A glycine near the end of a helix is the most distinctive residue of this site: with no side chain, it leaves a patch of backbone exposed among glutamates, lysines and a few aromatic rings. It belongs to the target, a DsrE family protein from Bacillota, and the binder was a 92-residue minibinder. Every structure and outcome described here came from a model's prediction, and none from an experiment.

Target sequence: MSNKVLIIIATGEKEKALTGFFFAINSLKNEWFESVKVVLMGPSENLMANNQELQELTSDIFKYESPFACRFIAENNGLSENLVGQGYEVEYVGPIIATFIKAGYLPMVY

Starting binder: DLEQWFRLFGLFLNFVEDLAEIVKNAKKKPMTKKKAERARKFAKNLFRQAKVFYRVFKKAGVSSDILDLLEDIIETLKDALSPDSDVFKYRN

The predicted pose of the binder on its target:
Amino acid sequence: MSNKVLIIIATGEKEKALTGFFFAINSLKNEWFESVKVVLMGPSENLMANNQELQELTSDIFKYESPFACRFIAENNGLSENLVGQGYEVEYVGPIIATFIKAGYLPMVY
Amino acid sequence: DLEQWFRLFGLFLNFVEDLAEIVKNAKKKPMTKKKAERARKFAKNLFRQAKVFYRVFKKAGVSSDILDLLEDIIETLKDALSPDSDVFKYRN
Repeated sequence: MSNKVLIIIATGEKEKALTGFFFAINSLKNEWFESVKVVLMGPSENLMANNQELQELTSDIFKYESPFACRFIAENNGLSENLVGQGYEVEYVGPIIATFIKAGYLPMVY
Repeated sequence: DLEQWFRLFGLFLNFVEDLAEIVKNAKKKPMTKKKAERARKFAKNLFRQAKVFYRVFKKAGVSSDILDLLEDIIETLKDALSPDSDVFKYRN
């Protein structure tokens, strides 16, 4: 039975991205799960790189569990330096997602 | 945009203060393995962030006081993350 969650935030929509981030943050703060991992990929990378309000609202996550952000998308859109500056781990996330799923993480997509 | 970088820098400095408080409290009550691993990873990410701020601010010609602060933070984090350091030691 999985007690580990992989939260994938791929949406470009502010409210959906916030929902995913707040679930992750609250899960980490309250230790609802053994482990929570967060991956930012797709349109959400531009969203988080360019939206000051979202940056501030979600910043708590970095003292619990730094999210990964997809390097392919970050480099193609010139976001890598900004996302690293916020605290993201900019990596090729395909293998990372696969590794977590194989380790028993339940994926949740926003 | 340099104004955006200064806003991100403010958030970063708050994180540095948060880490300092975590370390201070750990001297009074040792961390669990999970908390220590999280704190060490937080410090490692702050070390990476600090180097990005240093590079960006140096290229932009920002005040030497800010660059000196970043150098101090970088060196402190480097020492804390050293294999010889017991800053993130835990009890379990």

The binder met the target with two helices. The first ran past the target's Q52, Q86 and F62, while the second stretched from the loop around Y64 to E81, crossing that glycine, G85. Each candidate was made from the running best and compared with it. Substitutions always refer to the binder.

The first candidate carried Q49A, in the second helix, and was expected to be a stronger binder. The glutamine had hydrogen-bonded to the backbone of target G85 and rested on G85 and G87; alanine kept only the G85 contact. Elsewhere, binder L11 reached target E56 and binder N45 bonded to target E89. A small side chain probably let the helix settle against the exposed backbone. This became the running best.

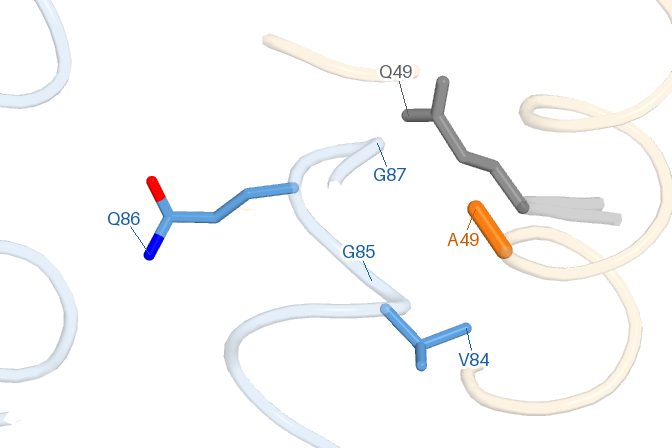
Q49A beside target V84, G85, Q86 and G87, with the old side chain gray, the new one orange and target residues blue. Throughout, dashed lines are the polar contacts of just the one model drawn; the discussion ignores those that don't recur across predictions.

With V52A, one turn further along, the modelled interface deteriorated sharply. Valine had lain against target E81 and V84, which alanine scarcely reached, and the binder's hydrogen bonds from R38 to target Y64 and from N45 to target E89 disappeared. This spot apparently needed the bulk of valine to fill it.

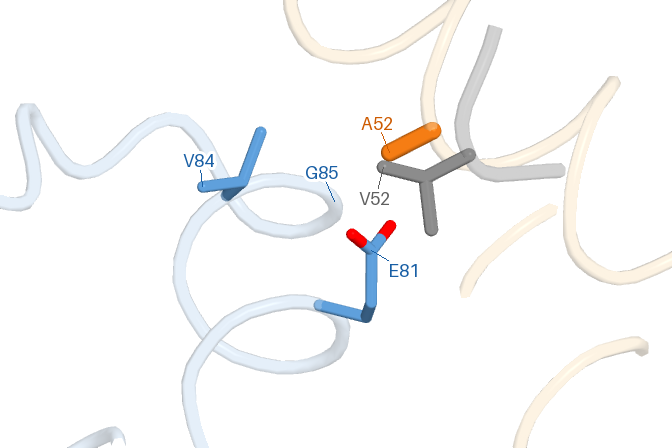
V52A with target E81, V84 and G85.

F42Y, also in the second helix, left predicted binding about the same. Either ring lay on target F62 and K63, and the added hydroxyl found no partner. The running best kept its phenylalanine.

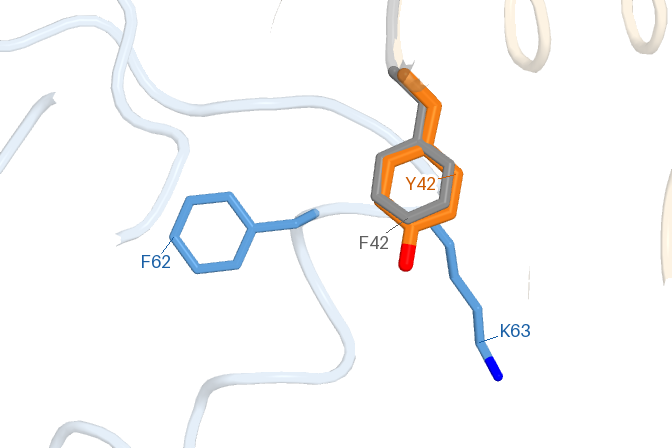
F42Y with target F62 and K63.

The next candidate combined L8H in the first helix with R48V and V56N in the second, and was expected to be a much weaker binder. Histidine kept the leucine's contact with target Q86 and added a hydrogen bond to Q55. Asparagine bonded to target E81, which valine had only grazed, while position 48 stayed marginal. Binder L11 lost target E56. The contacts did not explain so large a decline, and no single substitution could be blamed.

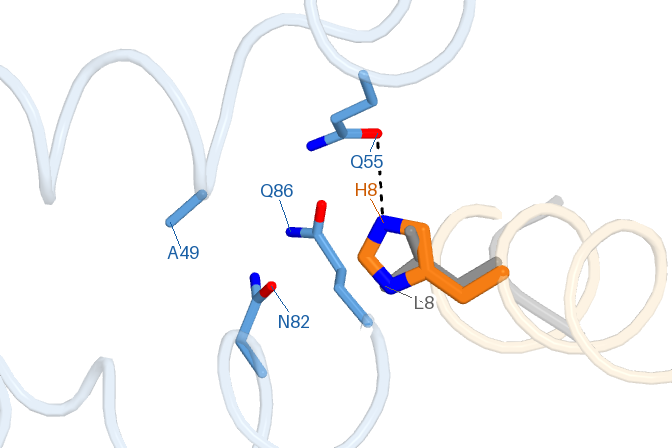
L8H with target A49, Q55, N82 and Q86.

Under R38L, early in the second helix, the modelled interface deteriorated greatly. Arginine had leaned on target Y64 and hydrogen-bonded to its backbone. Leucine hardly met Y64 or E65, and the whole binder shifted. A purely nonpolar side chain seemed a poor match for a loop offering backbone oxygens and a carboxylate.

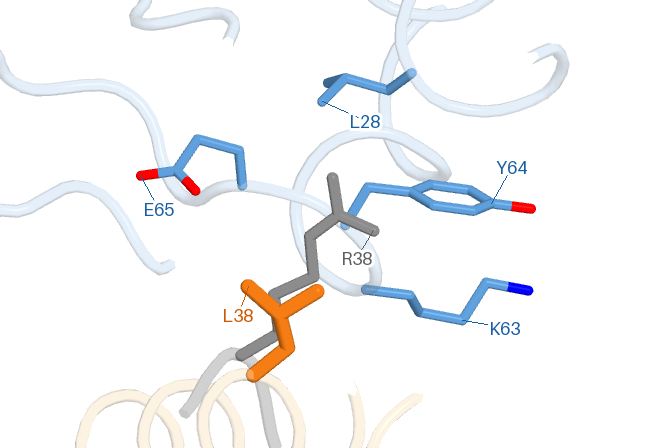
R38L with target K63, Y64 and E65.

A49T was expected to bind far more weakly. Threonine sat on target G85 as alanine had, but binder R38 lost its bond to target Y64, and binder K41 and N45 lost their polar links to target E89. A few new contacts elsewhere did not compensate. Threonine branches right next to the backbone, so it may have crowded a close approach that even the longer, more flexible glutamine could accommodate.

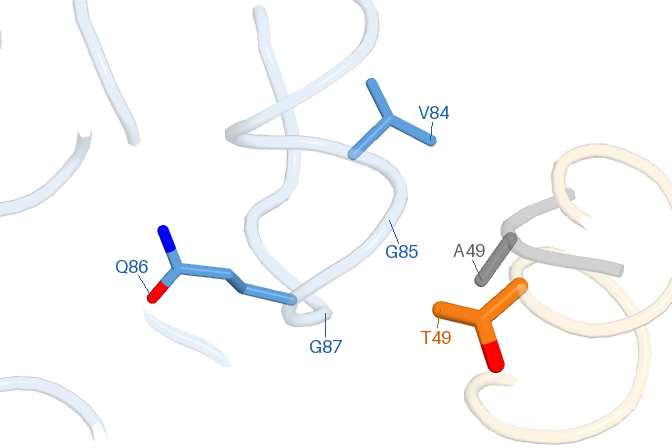
A49T with target V84, G85, Q86 and G87.

R38N, K41R and V56K came together in the second helix, and the modelled interface improved. Asparagine preserved the hydrogen bond to the backbone of target Y64 and added one to E65. Where lysine had paired with target E89, arginine bridged both E65 and E89, bonded to the S66 backbone and lay against S66 and F68, though still near the positive K37. K56 turned a faint contact with target E81 into a salt bridge. Added positive charge plausibly suited these glutamates, but the credit belonged to the set. All three were carried into the new running best.

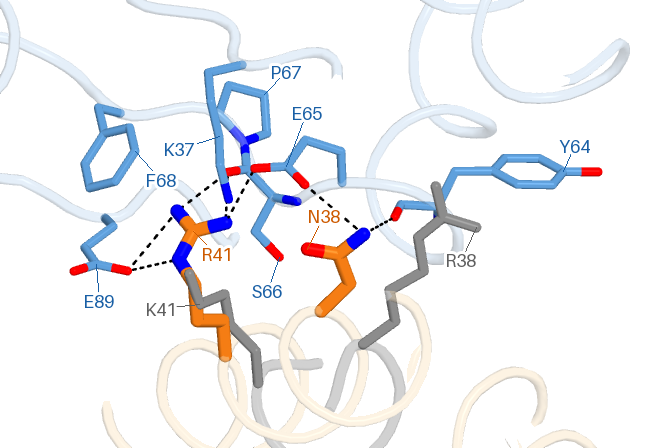
K41R and R38N with target K37, Y64, E65, S66, F68 and E89.

The candidate with F15K, in the first helix, was expected to be a stronger binder. Phenylalanine had covered target S59 and F62. Lysine stayed on F62 and also hydrogen-bonded to the backbone of Q86, while binder L11 regained a contact with target E56 that the previous step had cost. Lysine probably served twice over, its hydrocarbon stem against the ring and its amine against a carbonyl. The running best now included K15.

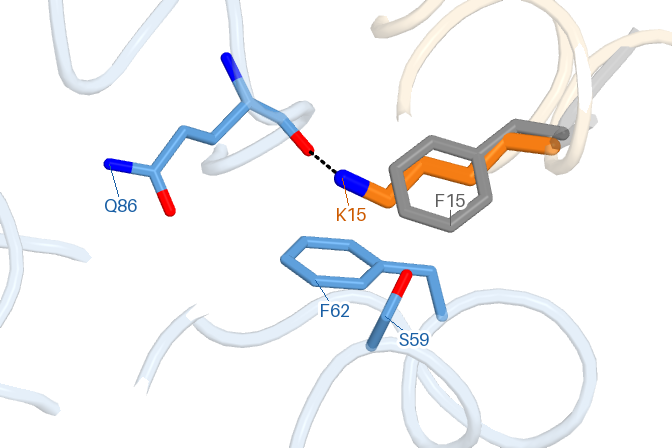
F15K with target S59, F62 and Q86.

R48L made no real difference to the modelled interface. This second-helix arginine had only brushed target V84 and the strand from E89 to E91, and leucine merely brushed V84. Little seemed to depend on the position, and arginine stayed.

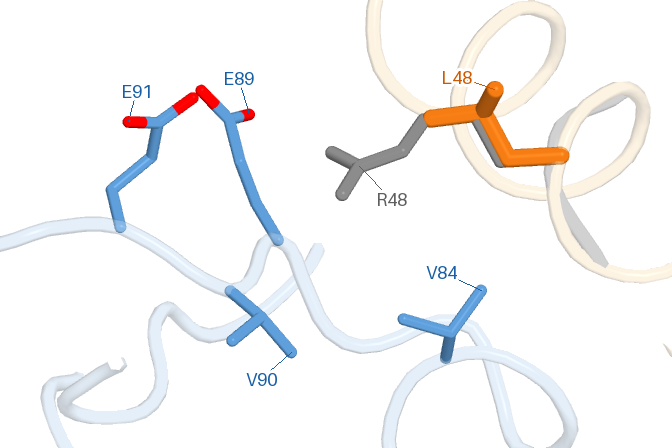
R48L with target V84, E89, V90 and E91.

Restoring the original residue with N38R also left expected binding essentially unchanged. Arginine rested on target E65 without the asparagine's hydrogen bonds to Y64 and E65. Those bonds were therefore apparently dispensable here, and the earlier threefold substitution probably owed its gain more to R41, K56 or both. N38 was retained.

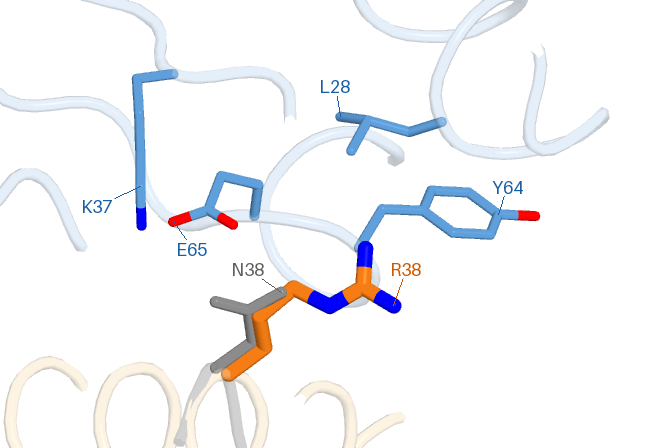
N38R with target K37, Y64 and E65.

L11K, in the first helix, gave a candidate expected to be a weaker binder. Lysine lay on target Q55 and E56 as leucine had, and even formed a salt bridge with E56. The contacts alone did not account for the decline. One possibility is that an exposed ion pair repaid too little of the cost of stripping water from its charges.

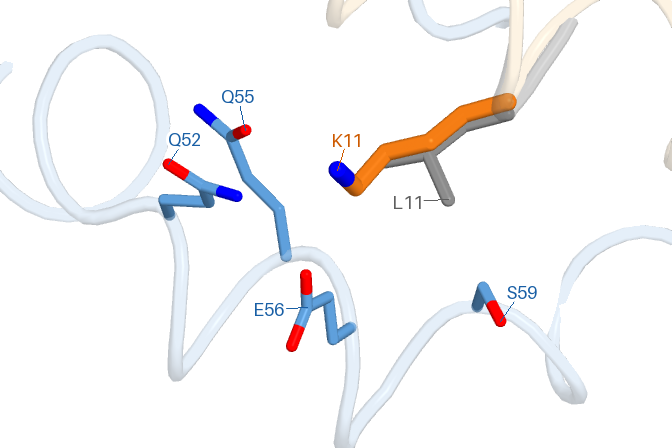
L11K with target Q52, Q55, E56 and S59.

When L11F, A49G and F53W were combined, the modelled interface deteriorated. Phenylalanine kept the leucine's partners, target Q55 and E56. Glycine all but lost the alanine's contact with target G85, while tryptophan stayed on G85 and added a hydrogen bond to its backbone. Binder W5 came away from target E81 and N82. Lost packing or glycine's tendency to loosen a helix could have contributed, but the effects could not be separated.

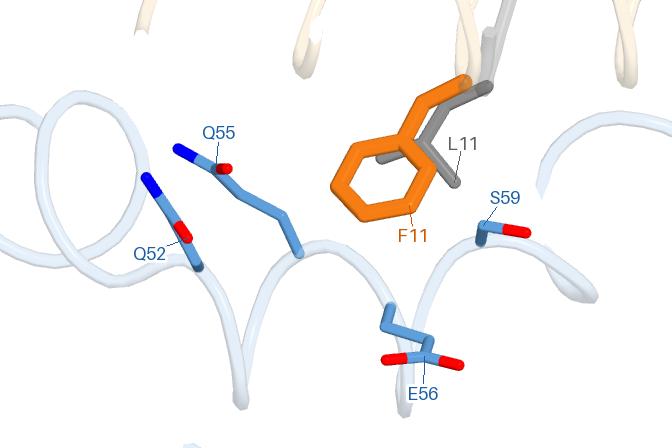
L11F with target Q52, Q55, E56 and S59.

K15E was expected to be a far weaker binder. The lysine had touched target F62 and bonded to the Q86 backbone, but with glutamate the binder could not be placed reliably, so no new contacts could be read. A carboxylate cannot donate a hydrogen bond to a carbonyl, and negative charge was probably unwelcome on this acidic surface, where neutral phenylalanine had been tolerated.

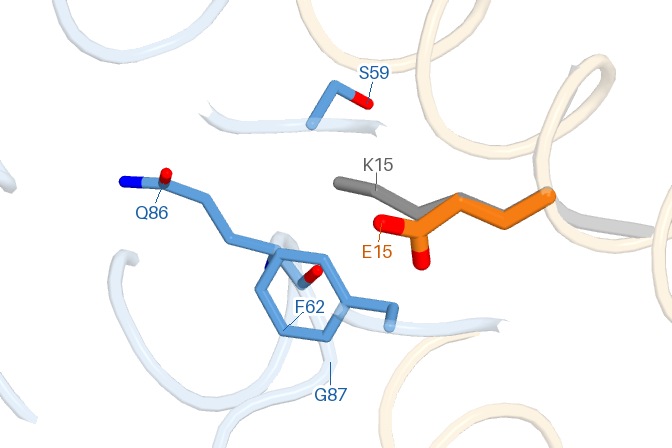
K15E laid onto the earlier design's pose, with target S59, F62, Q86 and G87.

Predicted binding weakened with N45R, midway along the second helix. Arginine kept the asparagine's contacts with target G87 and E89, reached S66 and formed a salt bridge with E89. However, binder N38 lost its bond to target E65, R41 its bond to target S66, and I22 its contact with target K63. The longer side chain may have intruded on a network that binder R41 already served.

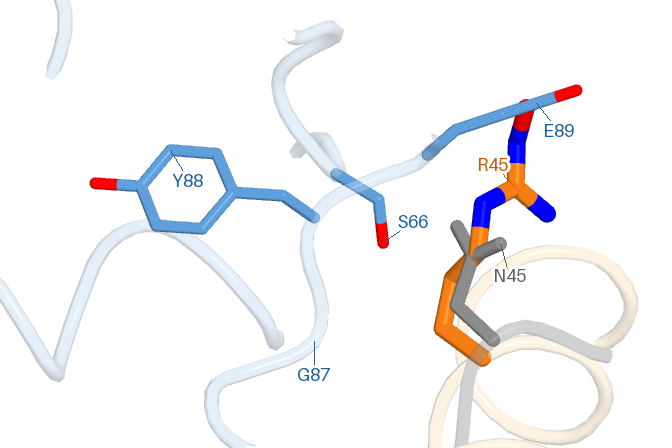
N45R with target S66, G87, Y88 and E89.

The modelled interface deteriorated severely with F42W. Tryptophan lay on target F62 and K63 just as phenylalanine had, but binder D18 and I22, on the first helix, both lost touch with K63. Since tyrosine had been tolerated, the likely trouble was the width of the double ring, which may have wedged the neighboring helix away.

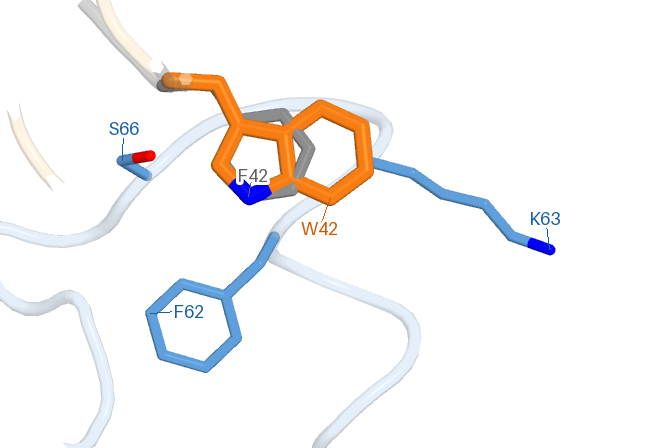
F42W with target F62, K63 and S66.

A candidate joining F42W with N45Q and R55K was likewise expected to bind much more weakly. Tryptophan remained on target F62 and K63, glutamine on G87 and E89, and lysine preserved the arginine's salt bridge to E81. Binder D18 and I22 again left target K63, and R41 lost its bond to target S66. F42W alone had caused a large decline, so little could be learned about its companions.

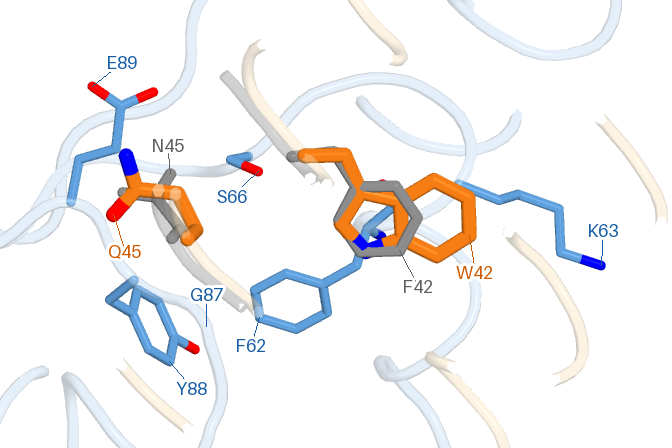
N45Q and F42W with target F62, K63, S66, G87, Y88 and E89.

R41Y, A49Q and R55I together made the modelled interface deteriorate markedly. Tyrosine lay along target Y64 to S66 and kept the S66 backbone bond, but gave up the salt bridges to E65 and E89. Glutamine touched target G87 in place of G85, and isoleucine had no lasting contact where arginine had paired with E81. The binder shifted, and its K15 left target F62. Removing positive charge while reversing the helpful Q49A plausibly explained this, though the shares were unknown.

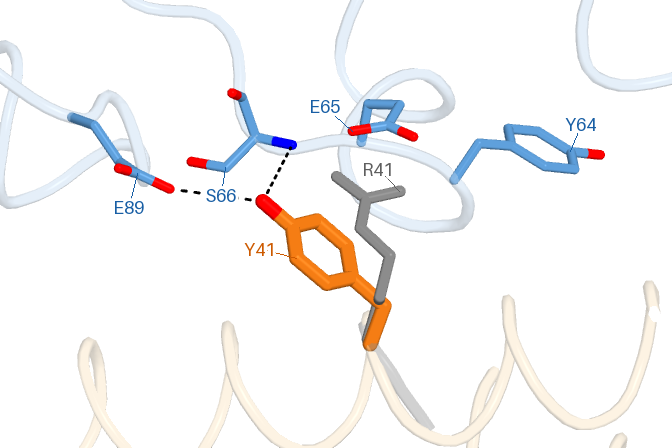
R41Y with target Y64, E65, S66 and E89, the old binder laid onto the new pose.

With D18E, R48K and F53M, the candidate was expected to be a weaker binder. Glutamate, like aspartate, touched target K63 and sat near the negative D60. Lysine at 48 remained peripheral, and methionine took over the phenylalanine's place on target G85. These nearly unchanged contacts offered no clear explanation.

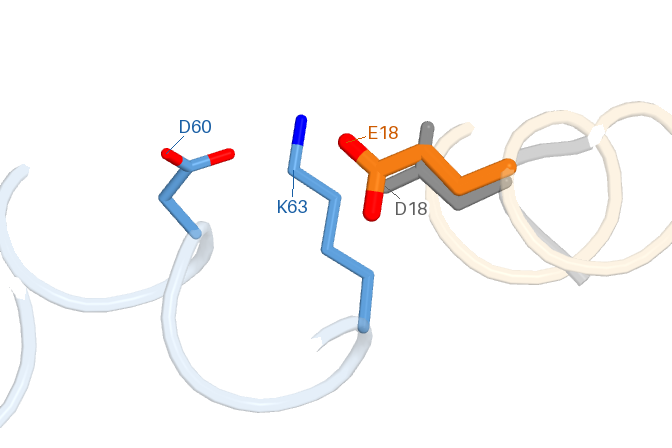
D18E with target D60 and K63.

The best design overall was thus the candidate that introduced F15K, carrying Q49A, R38N, K41R and V56K as well. It was expected to be a far stronger binder than the starting design, and its interface was predicted with confidence.

Final binder: DLEQWFRLFGLFLNKVEDLAEIVKNAKKKPMTKKKAENARRFAKNLFRAAKVFYRKFKKAGVSSDILDLLEDIIETLKDALSPDSDVFKYRN

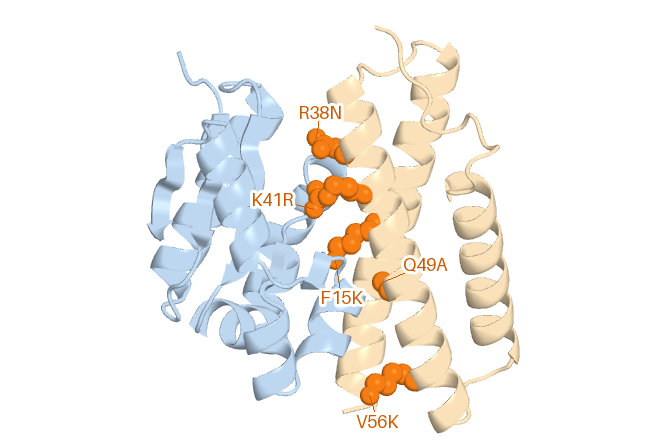
The whole final complex, with the target pale blue, the binder pale orange and side chains that differ from the start as orange spheres.

The predictions favored a close, well-sized fit around target G85: alanine at binder position 49 and valine at 52, with F53 alongside. Against target F62 and K63 they favored a single aromatic ring at 42, and beside F62 a lysine at 15 that could reach the Q86 backbone. Leucine was preferred at 11, asparagine at 45, and either asparagine or arginine at 38. Positive side chains at 41, 55 and 56 faced target E65, E89 and E81, although that support came only from combined substitutions. Position 48 mattered little, and the contacts of binder Q4, W5 and R7 went untested.

The predictions disfavored threonine at 49, alanine at 52, tryptophan at 42, leucine at 38 and negative charge at 15. They also warned against adding a salt bridge wherever a target glutamate was in reach, since lysine at 11 and arginine at 45 each made one and each lowered expected binding.